# Substitutions in a minibinder against an EF-hand protein

The target is an EF-hand domain-containing protein from Gnathostomata.

Target sequence: MLLSQATKPAVSDLESSMLTIIQTFHQYSGQKSNLKKADLKELINNEMNNFIVENDTLDKLFADLDQNGDLEIDFKEFIALIAMVTSACNELFDHQTWTTED

Starting binder sequence: NERERLRRILKLVRLRAIILALIARNLVRRLGGNPRIRRRIRERALRALRRFVRDVVRDNGVSERTERRFLRLAEDAFMEHFN

In silico complex, binder last:
């Protein structure tokens, strides 16, 4: 093998997805490191709209995510949201379950 | 303290109920809103929610009375946002 190719190993699809989650958080939080309510609303509407249509429940969602009451969502709280959404999708998006033939 | 611990658990349970409801509601909409499909998605989401609450209760050792309260509150929160 050529040594130049061996010095840059490719990340896996899973690792790439995790980097995308990190990059997305920082895209919307900017330099301040935390998401305000408006930032979270924008992130959900732009990046998660195939799973969630967020129009009228943001205040309730934000309040429950904001565990320390500082009106901002840190990265750990954002990861908790991602985990909860992914888990719910896993429970509900079993494609073979939702046929009309039953 | 115990009161604050139970409050944190309740917030987690409610958050899970809301998220399940929002995703289930969107899934019903994307599948055309057939009443039979809506009922099946609701029941699947409620089973997942009940399983989550029982797991949290088991991990934290709360009383049966508190478990029943958490289940009731979780299902109420789910239905509020699913309907």
């Amino acid at each position: 093998m050529l040594l130049s190719q061996a010095t840059k190993p490719a990340v896996s699809d899973l690792e790439s997805s995790m980097l995308t989650i990190i990059q997305t958080f920082h895209q919307y939080s900017g330099q301040k490191s935390n998401l305000k309510k408006a930032d979270l609303k924008e992130l959900i509407n732009n990046e998660m709209n195939n799973f969630i249509v967020e129009n009228d429940t943001l205040d309730k969602l934000f309040a429950d995510l904001d565990q320390n009451g500082d009106l901002e969502i840190d990265f750990k709280e954002f990861i908790a949201l991602i985990a909860m959404v992914t888990s719910a999708c896993n429970e509900l998006f079993d494609h073979q379950t939702w046929t009309t033939e039953d | 303290n115990e009161r604050e611990r139970l409050r944190r658990i309740l917030k987690l349970v409610r958050l899970r109920a809301i998220i399940l409801a929002l995703i289930a509601r969107n899934l019903v909409r994307r599948l055309g809103g057939n009443p039979r499909i809506r009922r099946r998605i609701r029941e699947r989401a409620l089973r997942a929610l009940r399983r989550f609450v029982r797991d949290v209760v088991r991990d934290n050792g709360v009383s049966e009375r508190t478990e029943r309260r958490f289940l009731r509150l979780a299902e109420d929160a789910f239905m509020e946002h699913f309907n």

All structures and binding effects here are computed, not measured, and may be mistaken.

## L20F and A45L

Binder Leu20, in helix 1, rests against target Ala88 and Leu92, while binder Ala45, in helix 2, grazes that leucine. How do L20F and A45L fare against the starting design, the first reference?

Result: The variant scores below the reference. Phe20 keeps only target Ala88, Leu45 meets target Glu91 and Leu92, and binder Ile23 and Leu27 lose target Phe93. The added bulk may push helix 1 out of place.

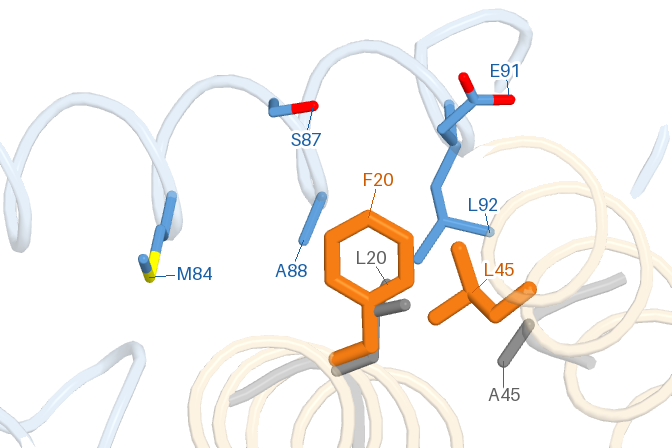
L20F and A45L near target Ala88, Glu91 and Leu92, with old side chains gray, new ones orange and target residues blue. Each close-up shows one of several predicted models, with close polar atoms joined by dashes; the text counts only contacts that most of the models share.

## L22N and I23L

In binder helix 1, Leu22 touches target Thr57, and Ile23 sits among target Val85, Cys89, Leu92 and Phe93. What do L22N and I23L do?

Result: Predicted affinity is lower. Asn22 hydrogen-bonds to target Thr57, and Leu23 now touches target Phe51, Ala88 and Cys89. The new bond may not repay the disturbed hydrophobic packing.

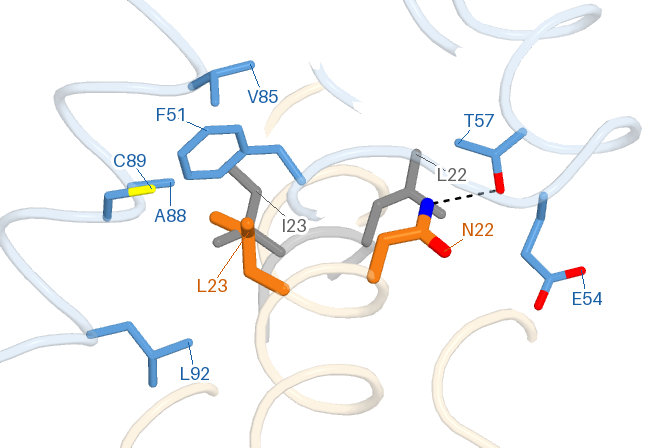
L22N and I23L with target Phe51, Thr57 and Cys89.

## L27V and R44E

Binder Leu27 contacts target Phe93 and Trp98. From helix 2, binder Arg44 touches target Leu92 and Trp98 and hydrogen-bonds to the Glu91 backbone. What follows from L27V with R44E?

Result: This is a far poorer predicted binder, with no reliable modelled complex. Valine has less reach, and glutamate cannot donate arginine's hydrogen bond, so either could contribute.

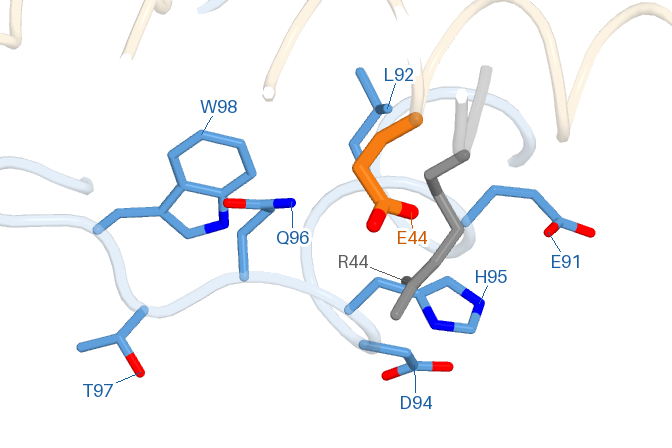
R44E beside target Glu91, Leu92 and Trp98.

## R36H

Binder Arg36, in helix 2, has no lasting target contact. Does R36H matter?

Result: Predicted affinity is essentially unchanged, and the reference stays. Histidine also finds no steady partner, which probably explains the tie.

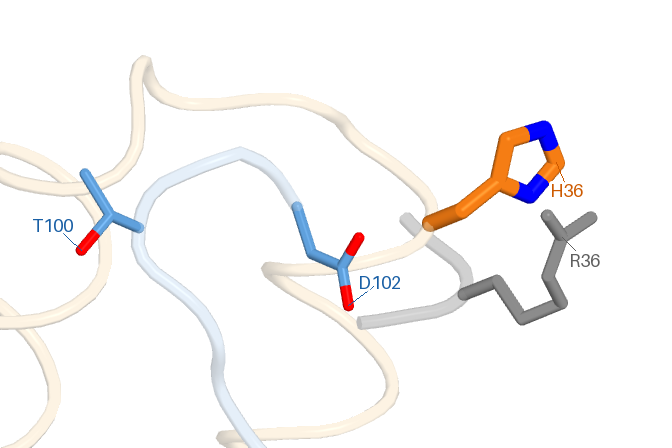
R36H with target Thr100 and Asp102.

## A24M and R36P

Binder Ala24, in helix 1, only brushes target Leu92, and binder Arg36 has no regular partner. How about A24M with R36P?

Result: The pair is computed to be highly unfavorable. No dependable binding geometry emerges. Methionine may crowd the interface, or proline may distort helix 2.

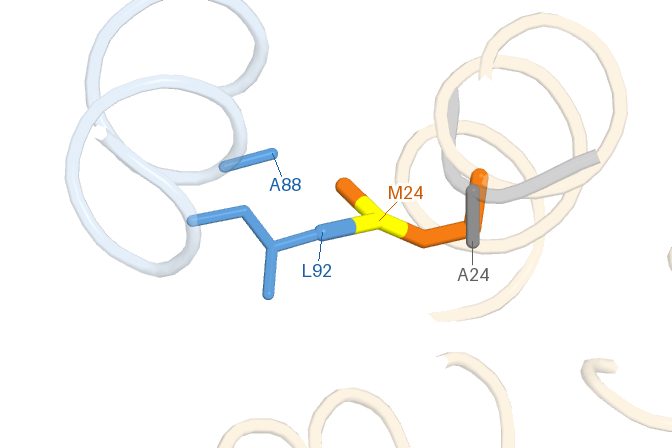
A24M near target Ala88 and Leu92.

## L15Y and L20F

Along binder helix 1, Leu15 lies against target Asp64, Leu65 and Met84, and Leu20 against target Ala88 and Leu92. What is the effect of L15Y with L20F?

Result: The variant scores far below the reference and cannot be placed with confidence. The aromatic rings may be too large for these sites.

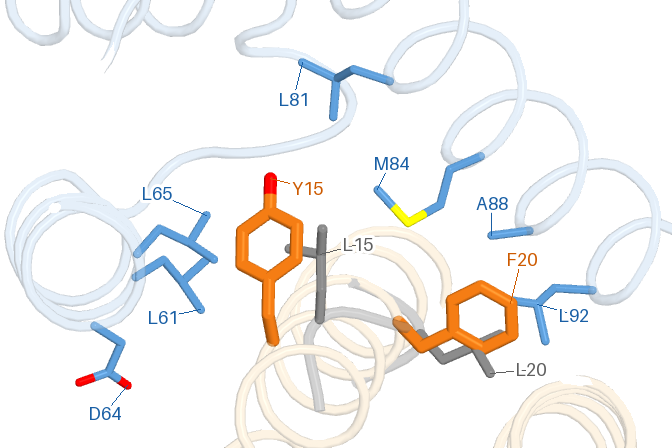
L15Y and L20F among target Leu65, Met84, Ala88 and Leu92.

## I37M and R51L

In binder helix 2, Ile37 grazes target Trp98, and Arg51 forms a salt bridge with target Glu91. How do I37M and R51L compare?

Result: The variant scores about level with the reference and is not kept. Met37 settles against target Trp98, while Leu51 gives up the salt bridge. These effects may cancel, or both may be small.

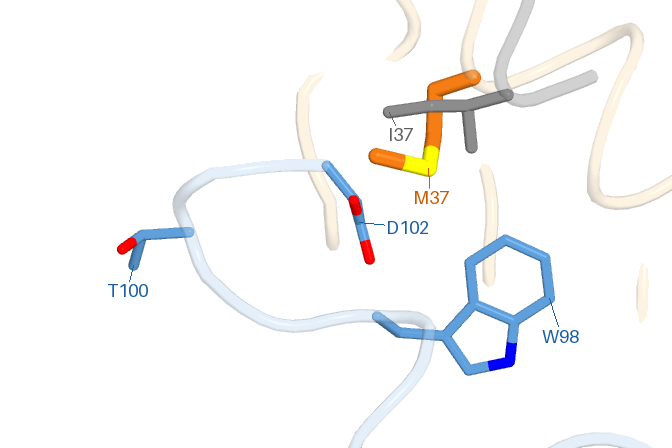
I37M with target Trp98, Thr100 and Asp102.

## I19Y and R44N

Binder Ile19, in helix 1, nestles among target Leu61, Met84 and Val85. Binder Arg44 engages target Glu91, Leu92 and Trp98. What happens with I19Y and R44N?

Result: They are predicted to weaken binding greatly, leaving the complex uncertain. Tyrosine may overfill a hydrophobic site, and asparagine is probably too short to replace arginine.

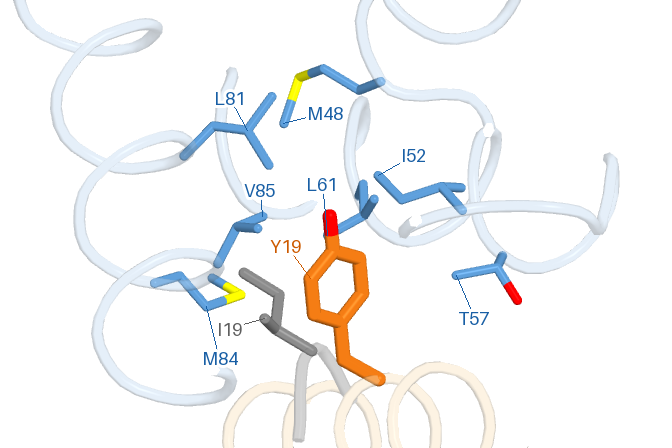
I19Y among target Leu61, Leu81, Met84 and Val85.

## L15Y and L22F

In binder helix 1, Leu15 touches target Asp64, Leu65 and Met84, and Leu22 rests on target Thr57. How does the variant with L15Y and L22F compare?

Result: Predicted affinity is far lower, and no trustworthy bound arrangement is found. Both variants with Tyr15 fall steeply, which suggests crowding at that position, though Phe22 may also contribute.

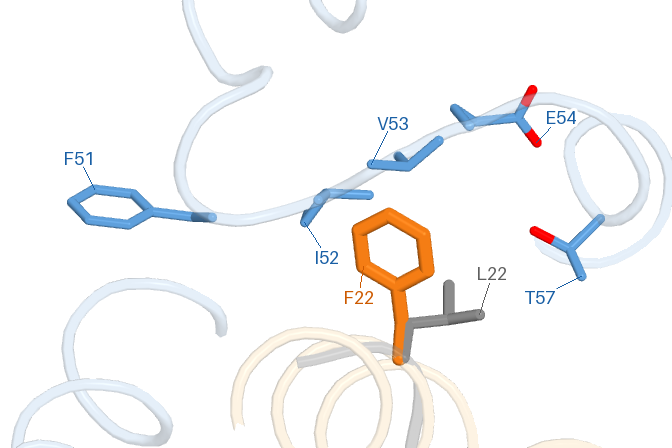
L22F near target Phe51, Val53 and Thr57, with the variant laid onto the reference's pose.

## R16Y

Binder Arg16, in helix 1, touches and hydrogen-bonds to target Ser87. What does R16Y change?

Result: It is predicted to strengthen binding, and this variant becomes the reference. Tyr16 retains the hydrogen bond and adds packing against target Met84 and Ala88. Its ring and hydroxyl likely suit a nonpolar patch bordered by serine. Elsewhere, binder Leu12 reaches target Met84, and binder Arg36 pairs with target Asp102.

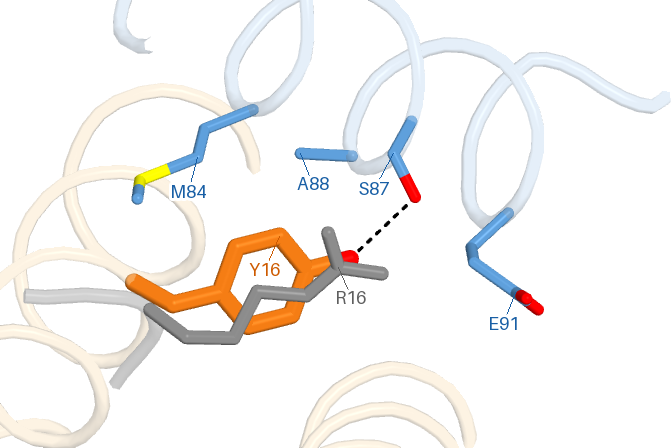
R16Y beside target Met84, Ser87, Ala88 and Glu91.

## I19F and N26R

Binder Ile19 now touches target Leu61, Leu81, Met84 and Val85. Further along helix 1, Asn26 meets target Phe51 and Val53 and hydrogen-bonds to the Asn50 backbone. How do I19F and N26R fare?

Result: Predicted affinity is much lower. Phe19 trades target Met84 for Ile52, Arg26 preserves asparagine's contacts, and binder His81 loses target Thr57. Crowding is possible, but the contacts hardly explain so large a drop.

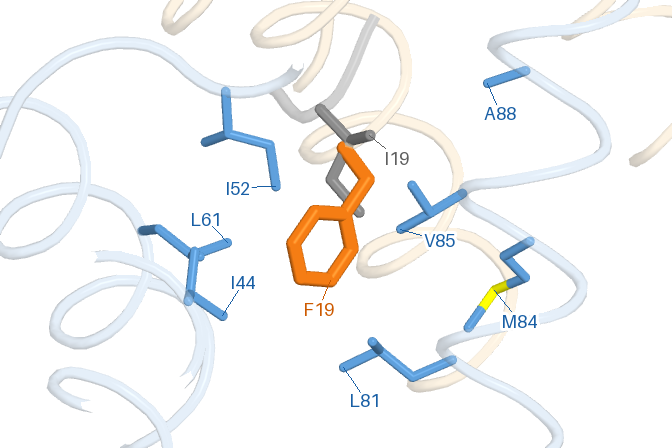
I19F among target Ile52, Leu61, Leu81 and Val85.

## R8E and R40E

Binder Arg8, in helix 1, skims target Gln67. Binder Arg40, in helix 2, touches target Trp98 and hydrogen-bonds to the Thr97 backbone. What do the charge reversals R8E and R40E do?

Result: They are computed to be roughly neutral and are not retained. Glu8 has no stable contact, and Glu40 loses the hydrogen bond but stays against target Trp98. Neither positive charge seems essential.

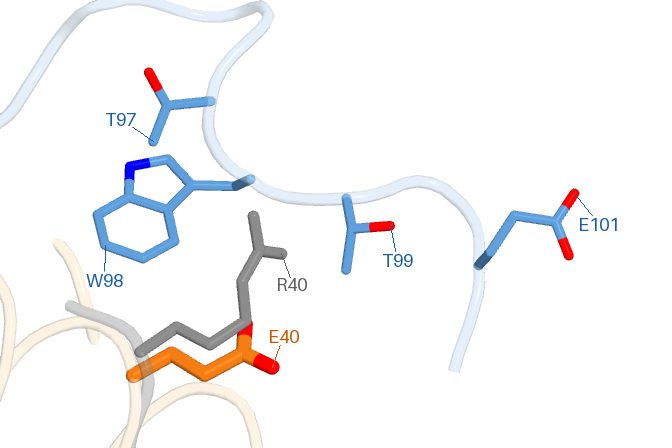
R40E beside target Thr97 and Trp98.

## R14N and I41Y

Binder Arg14, in helix 1, forms a salt bridge with target Asp64, and binder Ile41, in helix 2, leans on target Trp98. What comes of R14N with I41Y?

Result: Predicted affinity barely moves, so the reference stands. Asn14 hydrogen-bonds to target Asp64. Binder Tyr41, Leu27 and Leu31 no longer pack against target Trp98, but binder Arg44 gains contact with target Leu92, perhaps compensating.

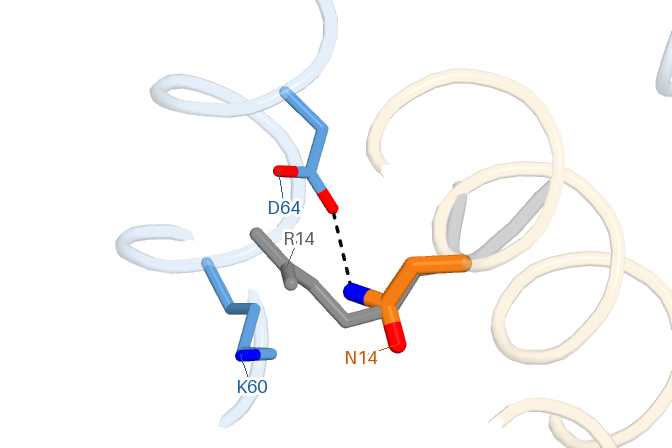
R14N with target Lys60 and Asp64.

## I19V and N26M

Binder Ile19 contacts target Leu61, Leu81, Met84 and Val85, while binder Asn26 meets the target loop at Asn50, Phe51 and Val53. What about I19V with N26M?

Result: The variant is a better predicted binder and becomes the reference. Val19 keeps target Met84 and Val85. Met26 loses the backbone hydrogen bond but lies against target Asn50 and Phe93. Valine may ease the fit, or methionine may add useful nonpolar contact; neither is tested alone.

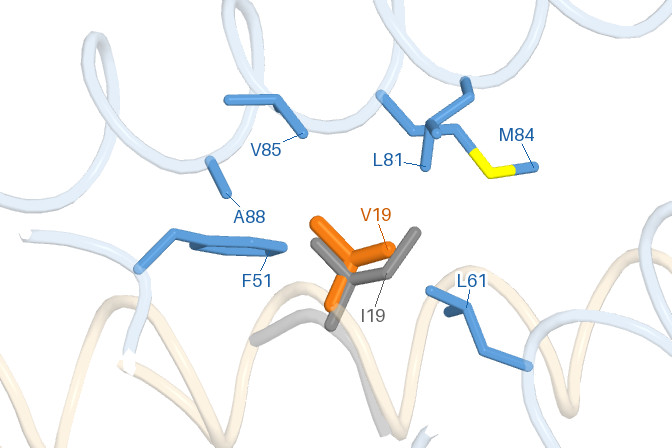
I19V among target Leu61, Leu81, Met84 and Val85.

## L12Y and L22A

In binder helix 1, Leu12 touches target Met84, and Leu22 touches target Phe51 and Thr57. Where do L12Y and L22A lead?

Result: The substitutions are computed to be unfavorable. Tyr12 still meets target Met84, but Ala22 scarcely reaches the target. Lost packing at position 22 is a plausible cause, in line with the L22N variant.

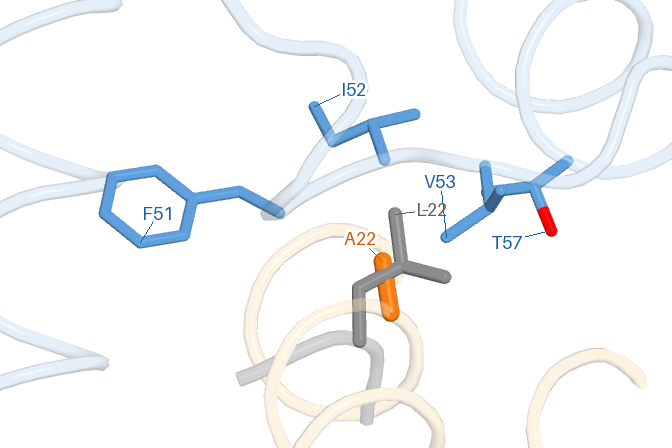
L22A near target Phe51, Ile52 and Thr57.

## L15A and I23V

Binder Leu15 contacts target Leu61, Asp64, Leu65 and Met84. Binder Ile23 contacts target Phe51, Ala88, Cys89, Leu92 and Phe93. How do L15A and I23V perform?

Result: The variant scores above the reference and replaces it. Ala15 keeps target Asp64 and Met84, Val23 retains all of isoleucine's partners, and the backbone of binder Arg8 gains a hydrogen bond to target Gln67. Together, the smaller side chains may let helix 1 seat more comfortably.

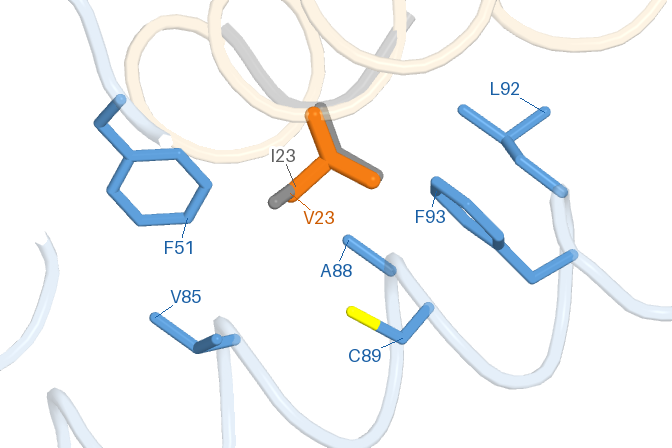
I23V among target Phe51, Cys89, Leu92 and Phe93.

## What does this target want from a binder?

The best design carries L15A, R16Y, I19V, I23V and N26M, and is a far better predicted binder than the start.

Final sequence: NERERLRRILKLVRAYAIVLALVARMLVRRLGGNPRIRRRIRERALRALRRFVRDVVRDNGVSERTERRFLRLAEDAFMEHFN

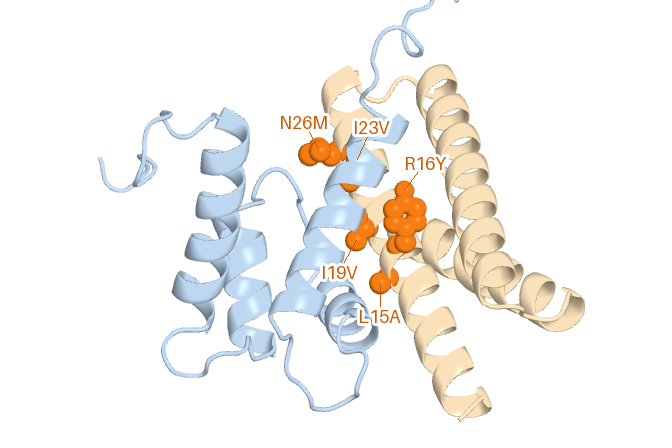
The final complex, with the target pale blue, the binder pale orange and substituted side chains as orange spheres.

The predictions favor a binder whose helix 1 covers the target's hydrophobic surface from Met84 to Phe93. The preferred binder side chains are compact and nonpolar at 15, 19 and 23, leucine at 20 and 22, methionine at 26, and tyrosine at 16, the only gain tested alone. Binder Leu27 and Arg44 extend the interface to target Trp98, while the charges at binder positions 8, 14, 36, 40 and 51 appear replaceable.

The predictions disfavor aromatic rings at binder positions 15, 19, 20 and 22, shorter side chains at 27 and 44, alanine or asparagine at 22, and Met24 combined with Pro36. Each warning rests on paired substitutions, so individual blame remains an inference.